# Designing a minibinder against a putative Fis-like DNA-binding protein

The target is a bacterial putative Fis-like DNA-binding protein.

Target sequence: MVNGKKHTSTRKTSARHRDSVVQLRNKPLRDLTGDALRSYFRDLNGHRPNALYDLVLGEVEPPLFEAVLDYTGGNQSRAAEILGLNRATLRKKLKQYELLG

Starting binder: MSKVEENLEMMELFMELAMTTEDPIEKFGYSFLAGLYLKFAYQAAPEEMKRAIRERLKQGGPIYKDPAFISALKRVAKKDPELQEIIKEFQ

Predicted starting complex, target first:
């Protein structure tokens, strides 16, 4: 729970920080991800994005696959069913991310 | 405010959200967003600003010990030996 003390005299930065946290919490993760990517594209200024799929999904898929494999006790067939991926696709990605045992 | 500073501010806001949520899906998503903003800030930063970022990370805090953040930081550090050494100190 955030500190409820209202007697922070000149701490305008803390109030703006909490207001920003509340605003971000009110947005779906989908929208926040889109905002981040639009900001990234805006900042490229002539630099070509390289391997954008891997840049983004490389931050998401490995921890997702690790968590599901932990949940299934290493059972790739059950993990594929939970993820909604076919088994061959999951195995290829696990090899790519070096998550095969 | 510079683009680097804006991205670091967003990273810190998402790190705070990740550390304060009890929902594992939200924790994962906020940690992912913090990692993206860190990557954006660090890749765009001139070398003197990269050093300032590294010094800020050395000062630490519970947010910087979150495993999802450390994973994102390792990806940023792939070609940065000085940052790799800082990450070792988080262990």

All structures and effects on binding described here come from computation, not from experiment.

## The helix 1 and helix 2 faces

Round 1 makes two changes in binder helix 2, F28A and K39R, and the design is predicted to bind far more tightly. F28 lies against the target's V60 and P63, while the smaller alanine keeps only P63. R39, like the lysine before it, touches target L55 and forms a salt bridge with E59. Binder T20 loses its hydrogen bond to target R25. Less crowding at 28 or a better-placed charge at 39 could explain the gain, but neither is tested alone. This design becomes the reference, on which further changes are made.

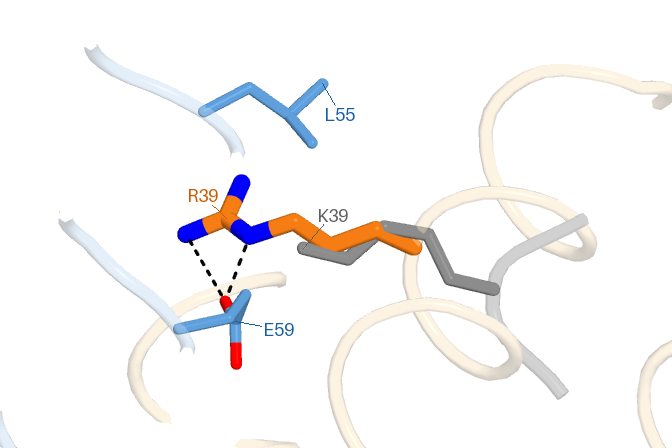
K39R beside target L55 and E59, with the old side chain in gray, the new one in orange and the target's residues in blue. In every panel, a dashed line is a polar contact in that particular model; only those that persist from model to model count as bonds in the text.

Round 2 tries L36A in helix 2, and predicted binding is much weaker. The leucine rests on the target's V56 and E59, whereas alanine hardly reaches E59. Binder L17 also parts from target V21, and binder L33 from target T33. The short side chain probably leaves a gap that loosens the surrounding fit, so L36 stays.

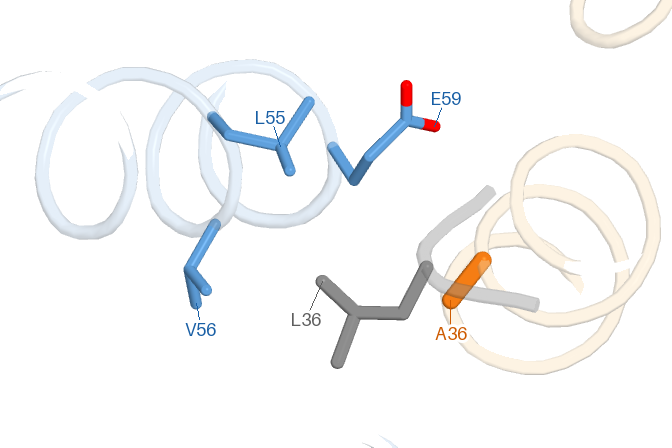
L36A with target L55, V56 and E59.

With L13F in helix 1, the round 3 design is predicted to bind far worse. L13 fits among the target's H17, S20 and L24. The phenylalanine variant cannot be placed reliably on the target, so there are no new contacts to read. A rigid ring may be too bulky for this spot, and the leucine is kept.

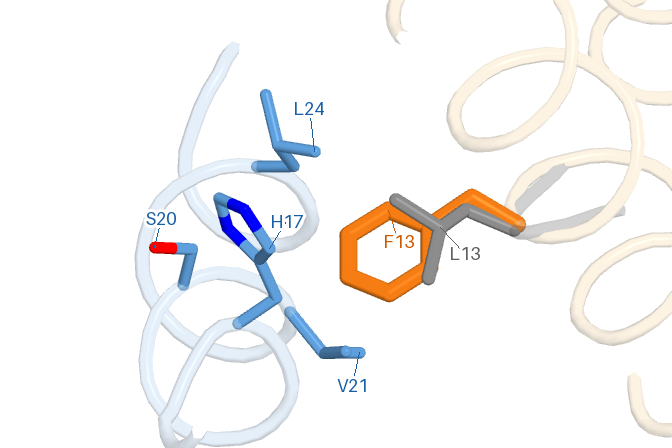
L13F with target H17, S20, V21 and L24.

Round 4 pairs F14M in helix 1 with F32L in helix 2, giving much weaker predicted binding. In the reference, F14 covers the target's L24 and L32, and F32 spreads across target T33, V56, E59 and V60. The variant has no dependable bound model. Both replacements are hydrophobic, which suggests that size or shape matters at one or both sites. Neither is carried forward.

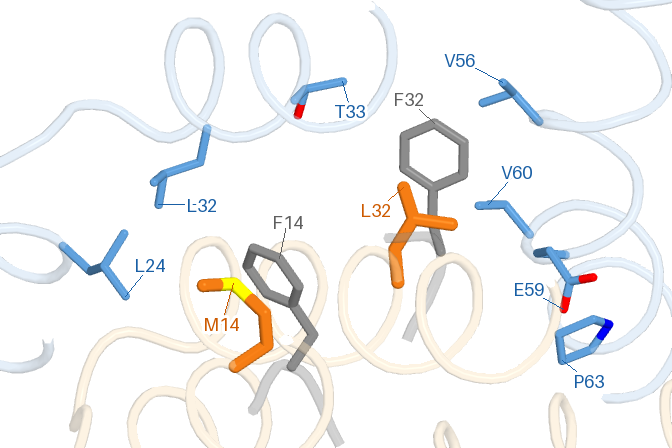
F14M and F32L with target L24, L32, T33, V56, E59 and V60.

F32L returns in round 5, now with its neighbour L33Y, and the pair is predicted to bind far more weakly. Binder L33 normally nestles against the target's L29, L32 and T33, where a large ring with a hydroxyl might fit poorly. The new pose is too uncertain to check that, and the loss could belong to either change. Both are dropped.

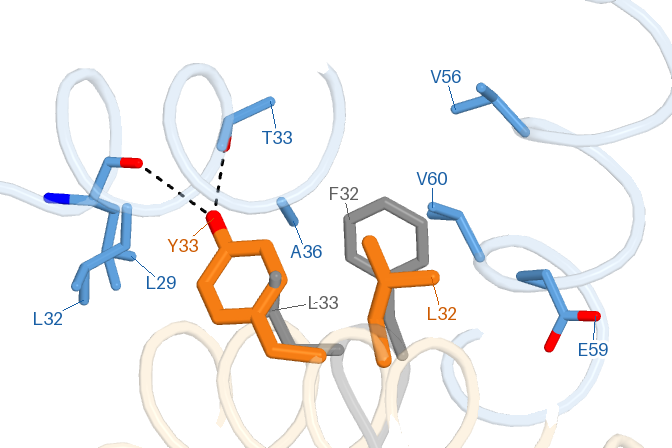
F32L and L33Y with target L29, L32, T33, V56, E59 and V60.

Round 6 makes L33R alone, and this too is predicted to bind far worse. The leucine's contacts with target L29, L32 and T33 give way to no trustworthy arrangement. The likely cause is the cost of pushing a long, charged side chain into a mostly nonpolar patch. The reference is unchanged.

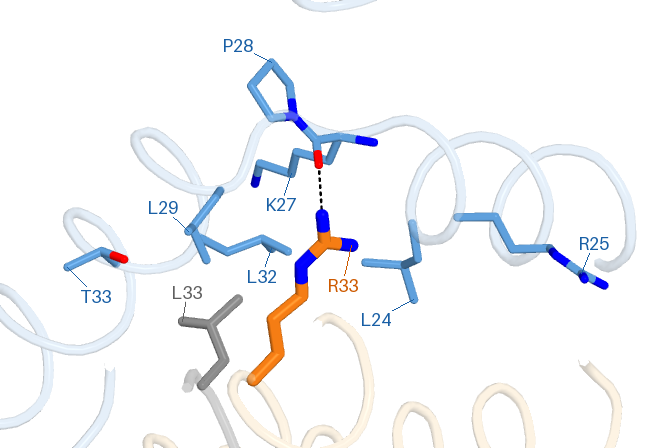
L33R with target L24, R25, L29, L32 and T33.

## Around target P63, and the binder's loops

In round 7, S31Q in helix 2 is predicted to bind better. Serine and glutamine both touch the target's P63, though the longer side chain may cover the proline ring more fully. Elsewhere, binder T20 regains its hydrogen bond to target R25 and binder Q43 meets target Y40, so the benefit may come from a small resettling of the whole binder. S31Q joins the reference.

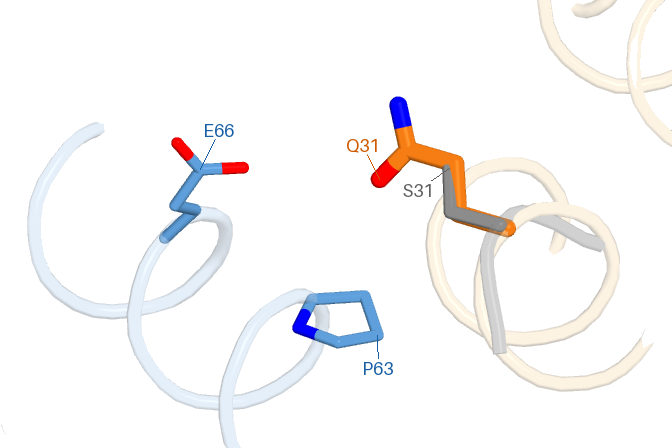
S31Q with target P63 and E66.

Round 8 puts P62E into a binder loop, and predicted binding becomes much weaker. Neither residue makes lasting contact with the target, yet binder Q31 leaves target P63 and binder Q43 leaves target Y40. Proline restricts the backbone, so it may hold this loop in a shape that positions the helices. The proline is retained.

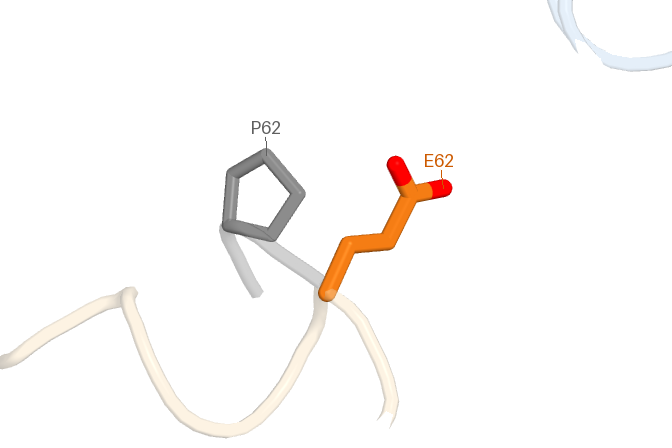
P62E, with the old binder laid onto the new pose and no target residue near enough to draw.

Round 9 tests R75H in helix 4, which is predicted to bind far more weakly. The arginine hydrogen-bonds to the backbone of target G58, forms a salt bridge with E59 and leans on target P62. Histidine, shorter and mostly neutral, only grazes G58 and E59. Binder A28 and Q31 also come off target P63, and binder R39 loses packing against E59. Reach and positive charge both seem useful here, and R75 stays.

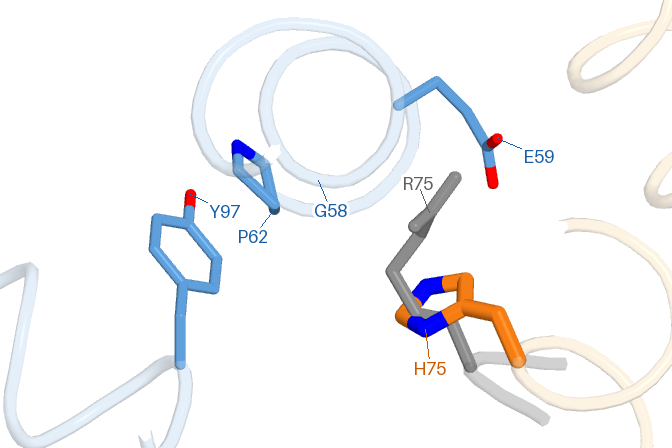
R75H with target G58, E59, P62 and Y97.

The loop change A45D, in round 10, is predicted to bind more tightly. Neither alanine nor aspartate holds a consistent contact with the target, so the contacts do not explain the gain. Aspartate often suits exposed turns, but that is only a guess at the cause. A45D is carried into the reference.

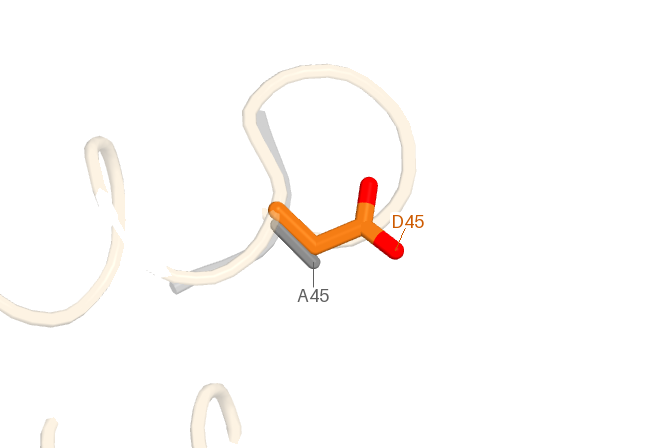
A45D, with no target residue near enough to draw.

## The patch at target L24, and the interface margins

Round 11 combines F14E and L17K in helix 1, and the result is predicted to bind far worse. F14 sits on the target's L24 and L32, and L17 on its V21, L24 and R25. Afterwards, E14 forms a salt bridge with target R25, which K17 only brushes. Target L24 loses binder L13 and meets binder E26 and Y30 instead, while the hydrogen bonds from binder E16 and T20 disappear. Binder E6 also ends up near the like-charged target D43. A new salt bridge apparently cannot pay for disrupting this hydrophobic patch, and both changes are discarded.

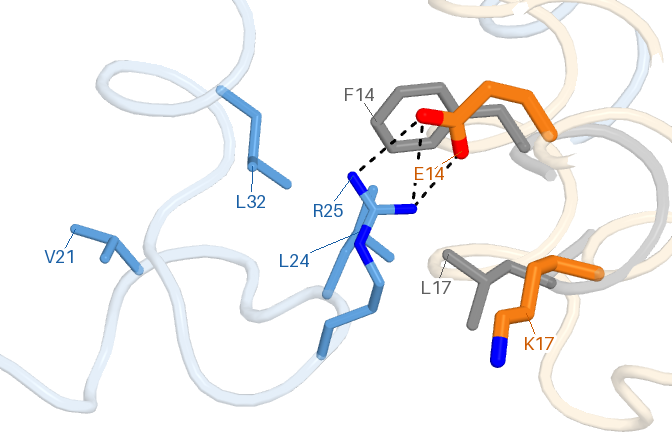
F14E and L17K with target V21, L24, R25 and L32.

In round 12, A72I in helix 4 leaves predicted binding about the same. Either side chain only skims the target's E59, so the extra hydrophobic bulk seems to find nothing to cover. The reference keeps alanine.

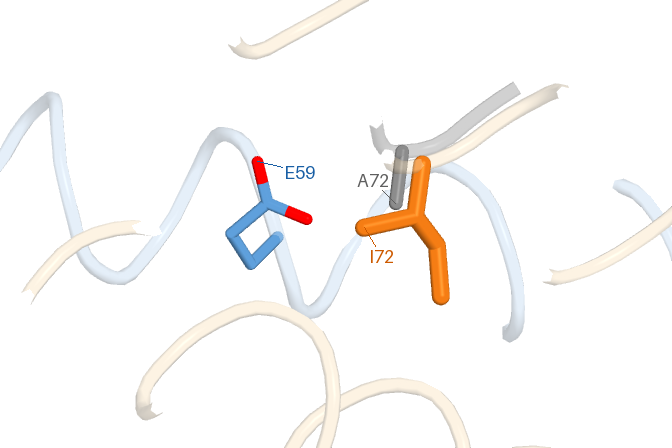
A72I with target E59.

Round 13 brings F14A in helix 1 together with P24D in helix 2, and the design is predicted to bind worse. Alanine gives up the ring's contact with target L32 and scarcely reaches target L24. Binder P24 lightly touches target A67, whereas the aspartate lies near the negative charge of target D70. Binder T20 and T21 both lose their hydrogen bonds to target R25. Lost packing and repulsion are each plausible causes, and neither change is kept.

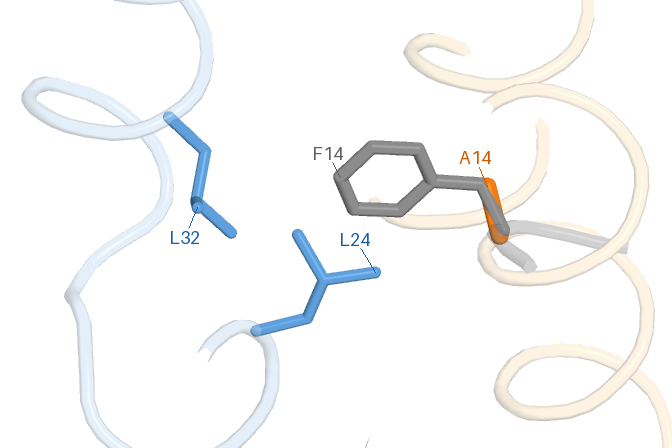
F14A with target L24 and L32.

## Along helix 2 and the polar sites of helix 1

Round 14 makes L33I in helix 2, which is predicted to bind about as well as the reference. Isoleucine preserves the contacts with target L29 and L32 and adds T33, while binder Y30 settles against target L32. Set beside the arginine result, this suggests that a medium-sized aliphatic side chain suits the site, whichever way it branches. With no clear gain, L33 remains.

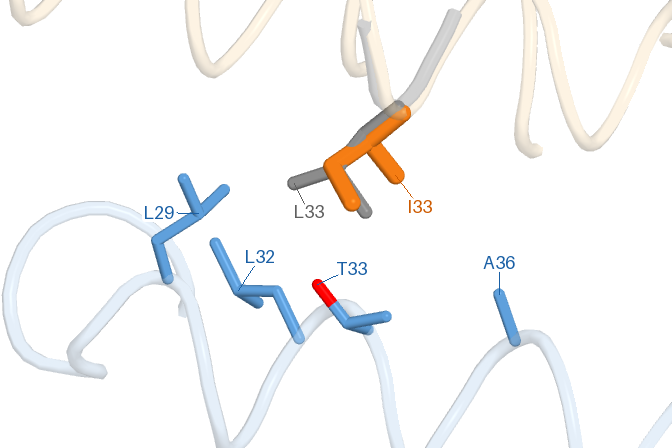
L33I with target L29, L32, T33 and A36.

Predicted binding is also essentially unchanged by Q43M, in helix 2, in round 15. Glutamine lies against the target's Y40 and hydrogen-bonds to it. Methionine keeps the packing, loses the hydrogen bond and reaches target L55. The exchange of polar for nonpolar contact looks roughly even, and it is not adopted.

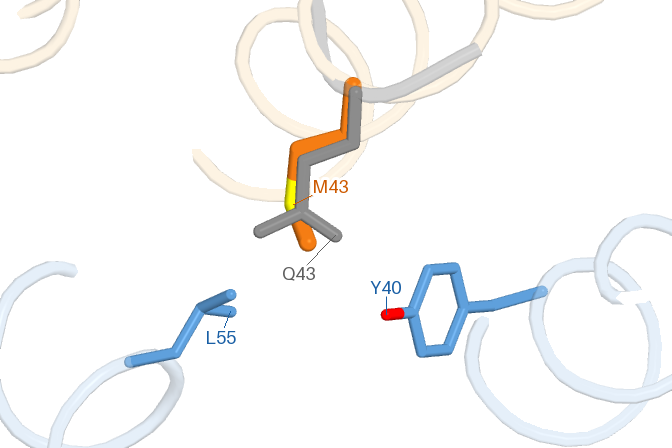
Q43M with target Y40 and L55.

Round 16 couples E16W in helix 1 with Q31L in helix 2, and the pair is predicted to bind much as before. E16 touches and hydrogen-bonds to the target's H17, while tryptophan lies on target V21 instead. Leucine at 31 still meets target P63. The hydrogen bonds from binder T20 and T21 to target R25 are lost, so gains and losses may cancel. The reference stands.

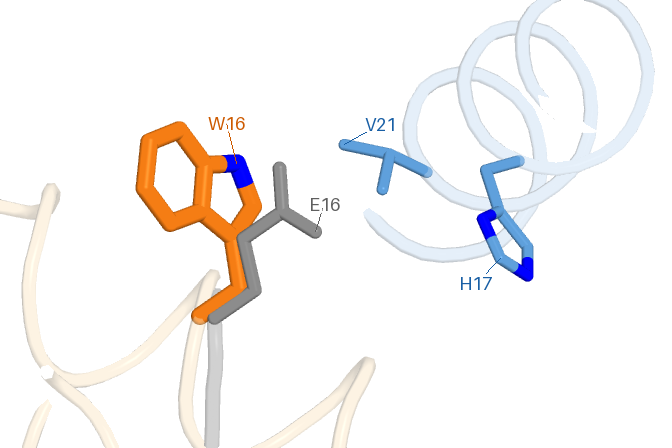
E16W with target H17 and V21.

Round 17 reverses a charge in helix 1 with K3D, and predicted binding holds about level. Both residues touch the target's D43, although aspartate puts like charges side by side. Perhaps this position near the end of the chain is exposed enough for water to soften the repulsion. K3 is kept.

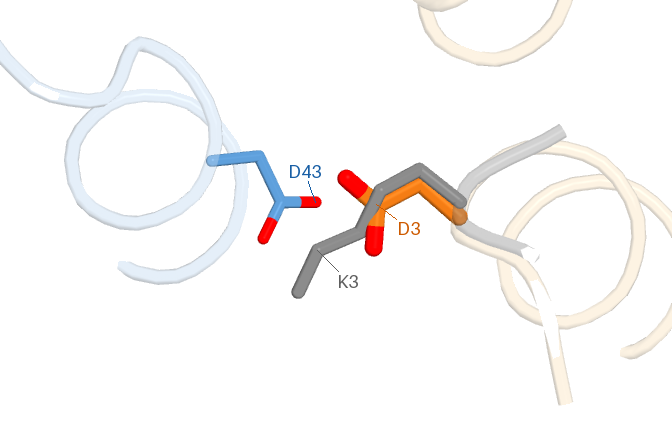
K3D with target D43.

With R39I in helix 2, the round 18 design is predicted to bind far more weakly. Isoleucine still contacts the target's L55 and E59 but cannot form the salt bridge. Binder L36 loses target E59, and binder A28 and Q31 lose target P63. Binder L33 gains target T33, and binder E6 approaches the like-charged target D43. Since packing at 39 survives, the missing positive charge is the likeliest cause. R39 stays.

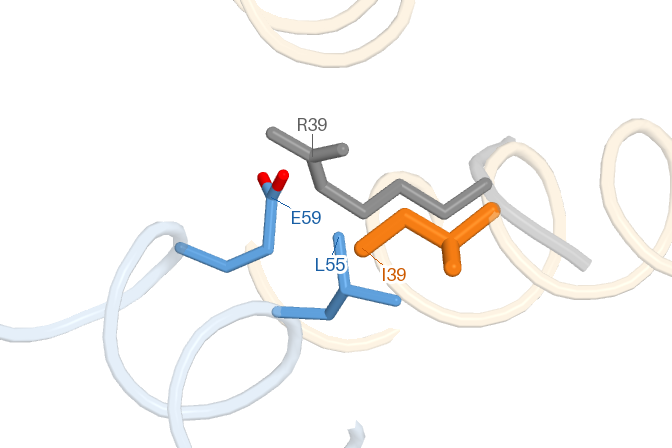
R39I with target L55 and E59.

Round 19 changes adjacent helix 2 residues, Y30H and Q31R, with no clear effect on predicted binding. Y30 has only glancing contact with the target's L24, R25 and L32, and histidine has none that persists. Arginine at 31 meets target P63 as glutamine does, presumably through the nonpolar part of its side chain. Neither change is taken up.

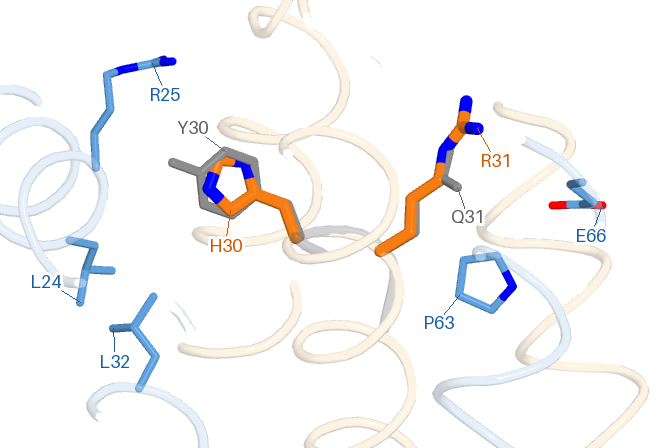
Y30H and Q31R with target L24, R25, L32, P63 and E66.

## The whole interface

The best design is the reference set in round 10. It carries F28A, S31Q, K39R and A45D, and is predicted to bind far more tightly than the starting binder, with a confidently modelled interface.

Final binder: MSKVEENLEMMELFMELAMTTEDPIEKAGYQFLAGLYLRFAYQADPEEMKRAIRERLKQGGPIYKDPAFISALKRVAKKDPELQEIIKEFQ

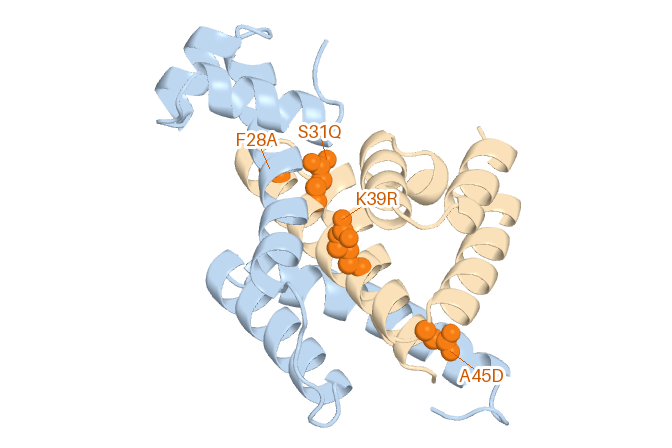
The final complex, with the target in pale blue, the binder in pale orange and the side chains that differ from the start as orange spheres.

The predictions favor a closely fitted hydrophobic face across helices 1 and 2. Binder L13, F14 and L17 surround target L24, while binder F32, L33 and L36 cover the surface formed by target L29, L32, T33, V56 and V60. Single changes support leucine at 13 and 36, and leucine or isoleucine at 33. The case for phenylalanine at 14 and 32 and leucine at 17 is less direct, because those positions change only in pairs.

Beside that face, the models favor long, positive side chains directed at target E59, supplied here by binder R39 and R75. Near target P63, they favor glutamine over serine at binder position 31, where leucine and arginine also appear tolerated in paired changes. Alanine at 28 is supported only together with R39. In the binder's loops, P62 and D45 are preferred despite having no lasting target contact. Binder positions 3, 16, 30, 43 and 72 look more permissive, at least for the replacements tried.

For tight predicted binding, avoid putting charges into the hydrophobic face, an aromatic ring at binder position 13, a very short side chain at 36 or glutamate in place of the loop proline at 62, and avoid giving up either salt bridge to target E59.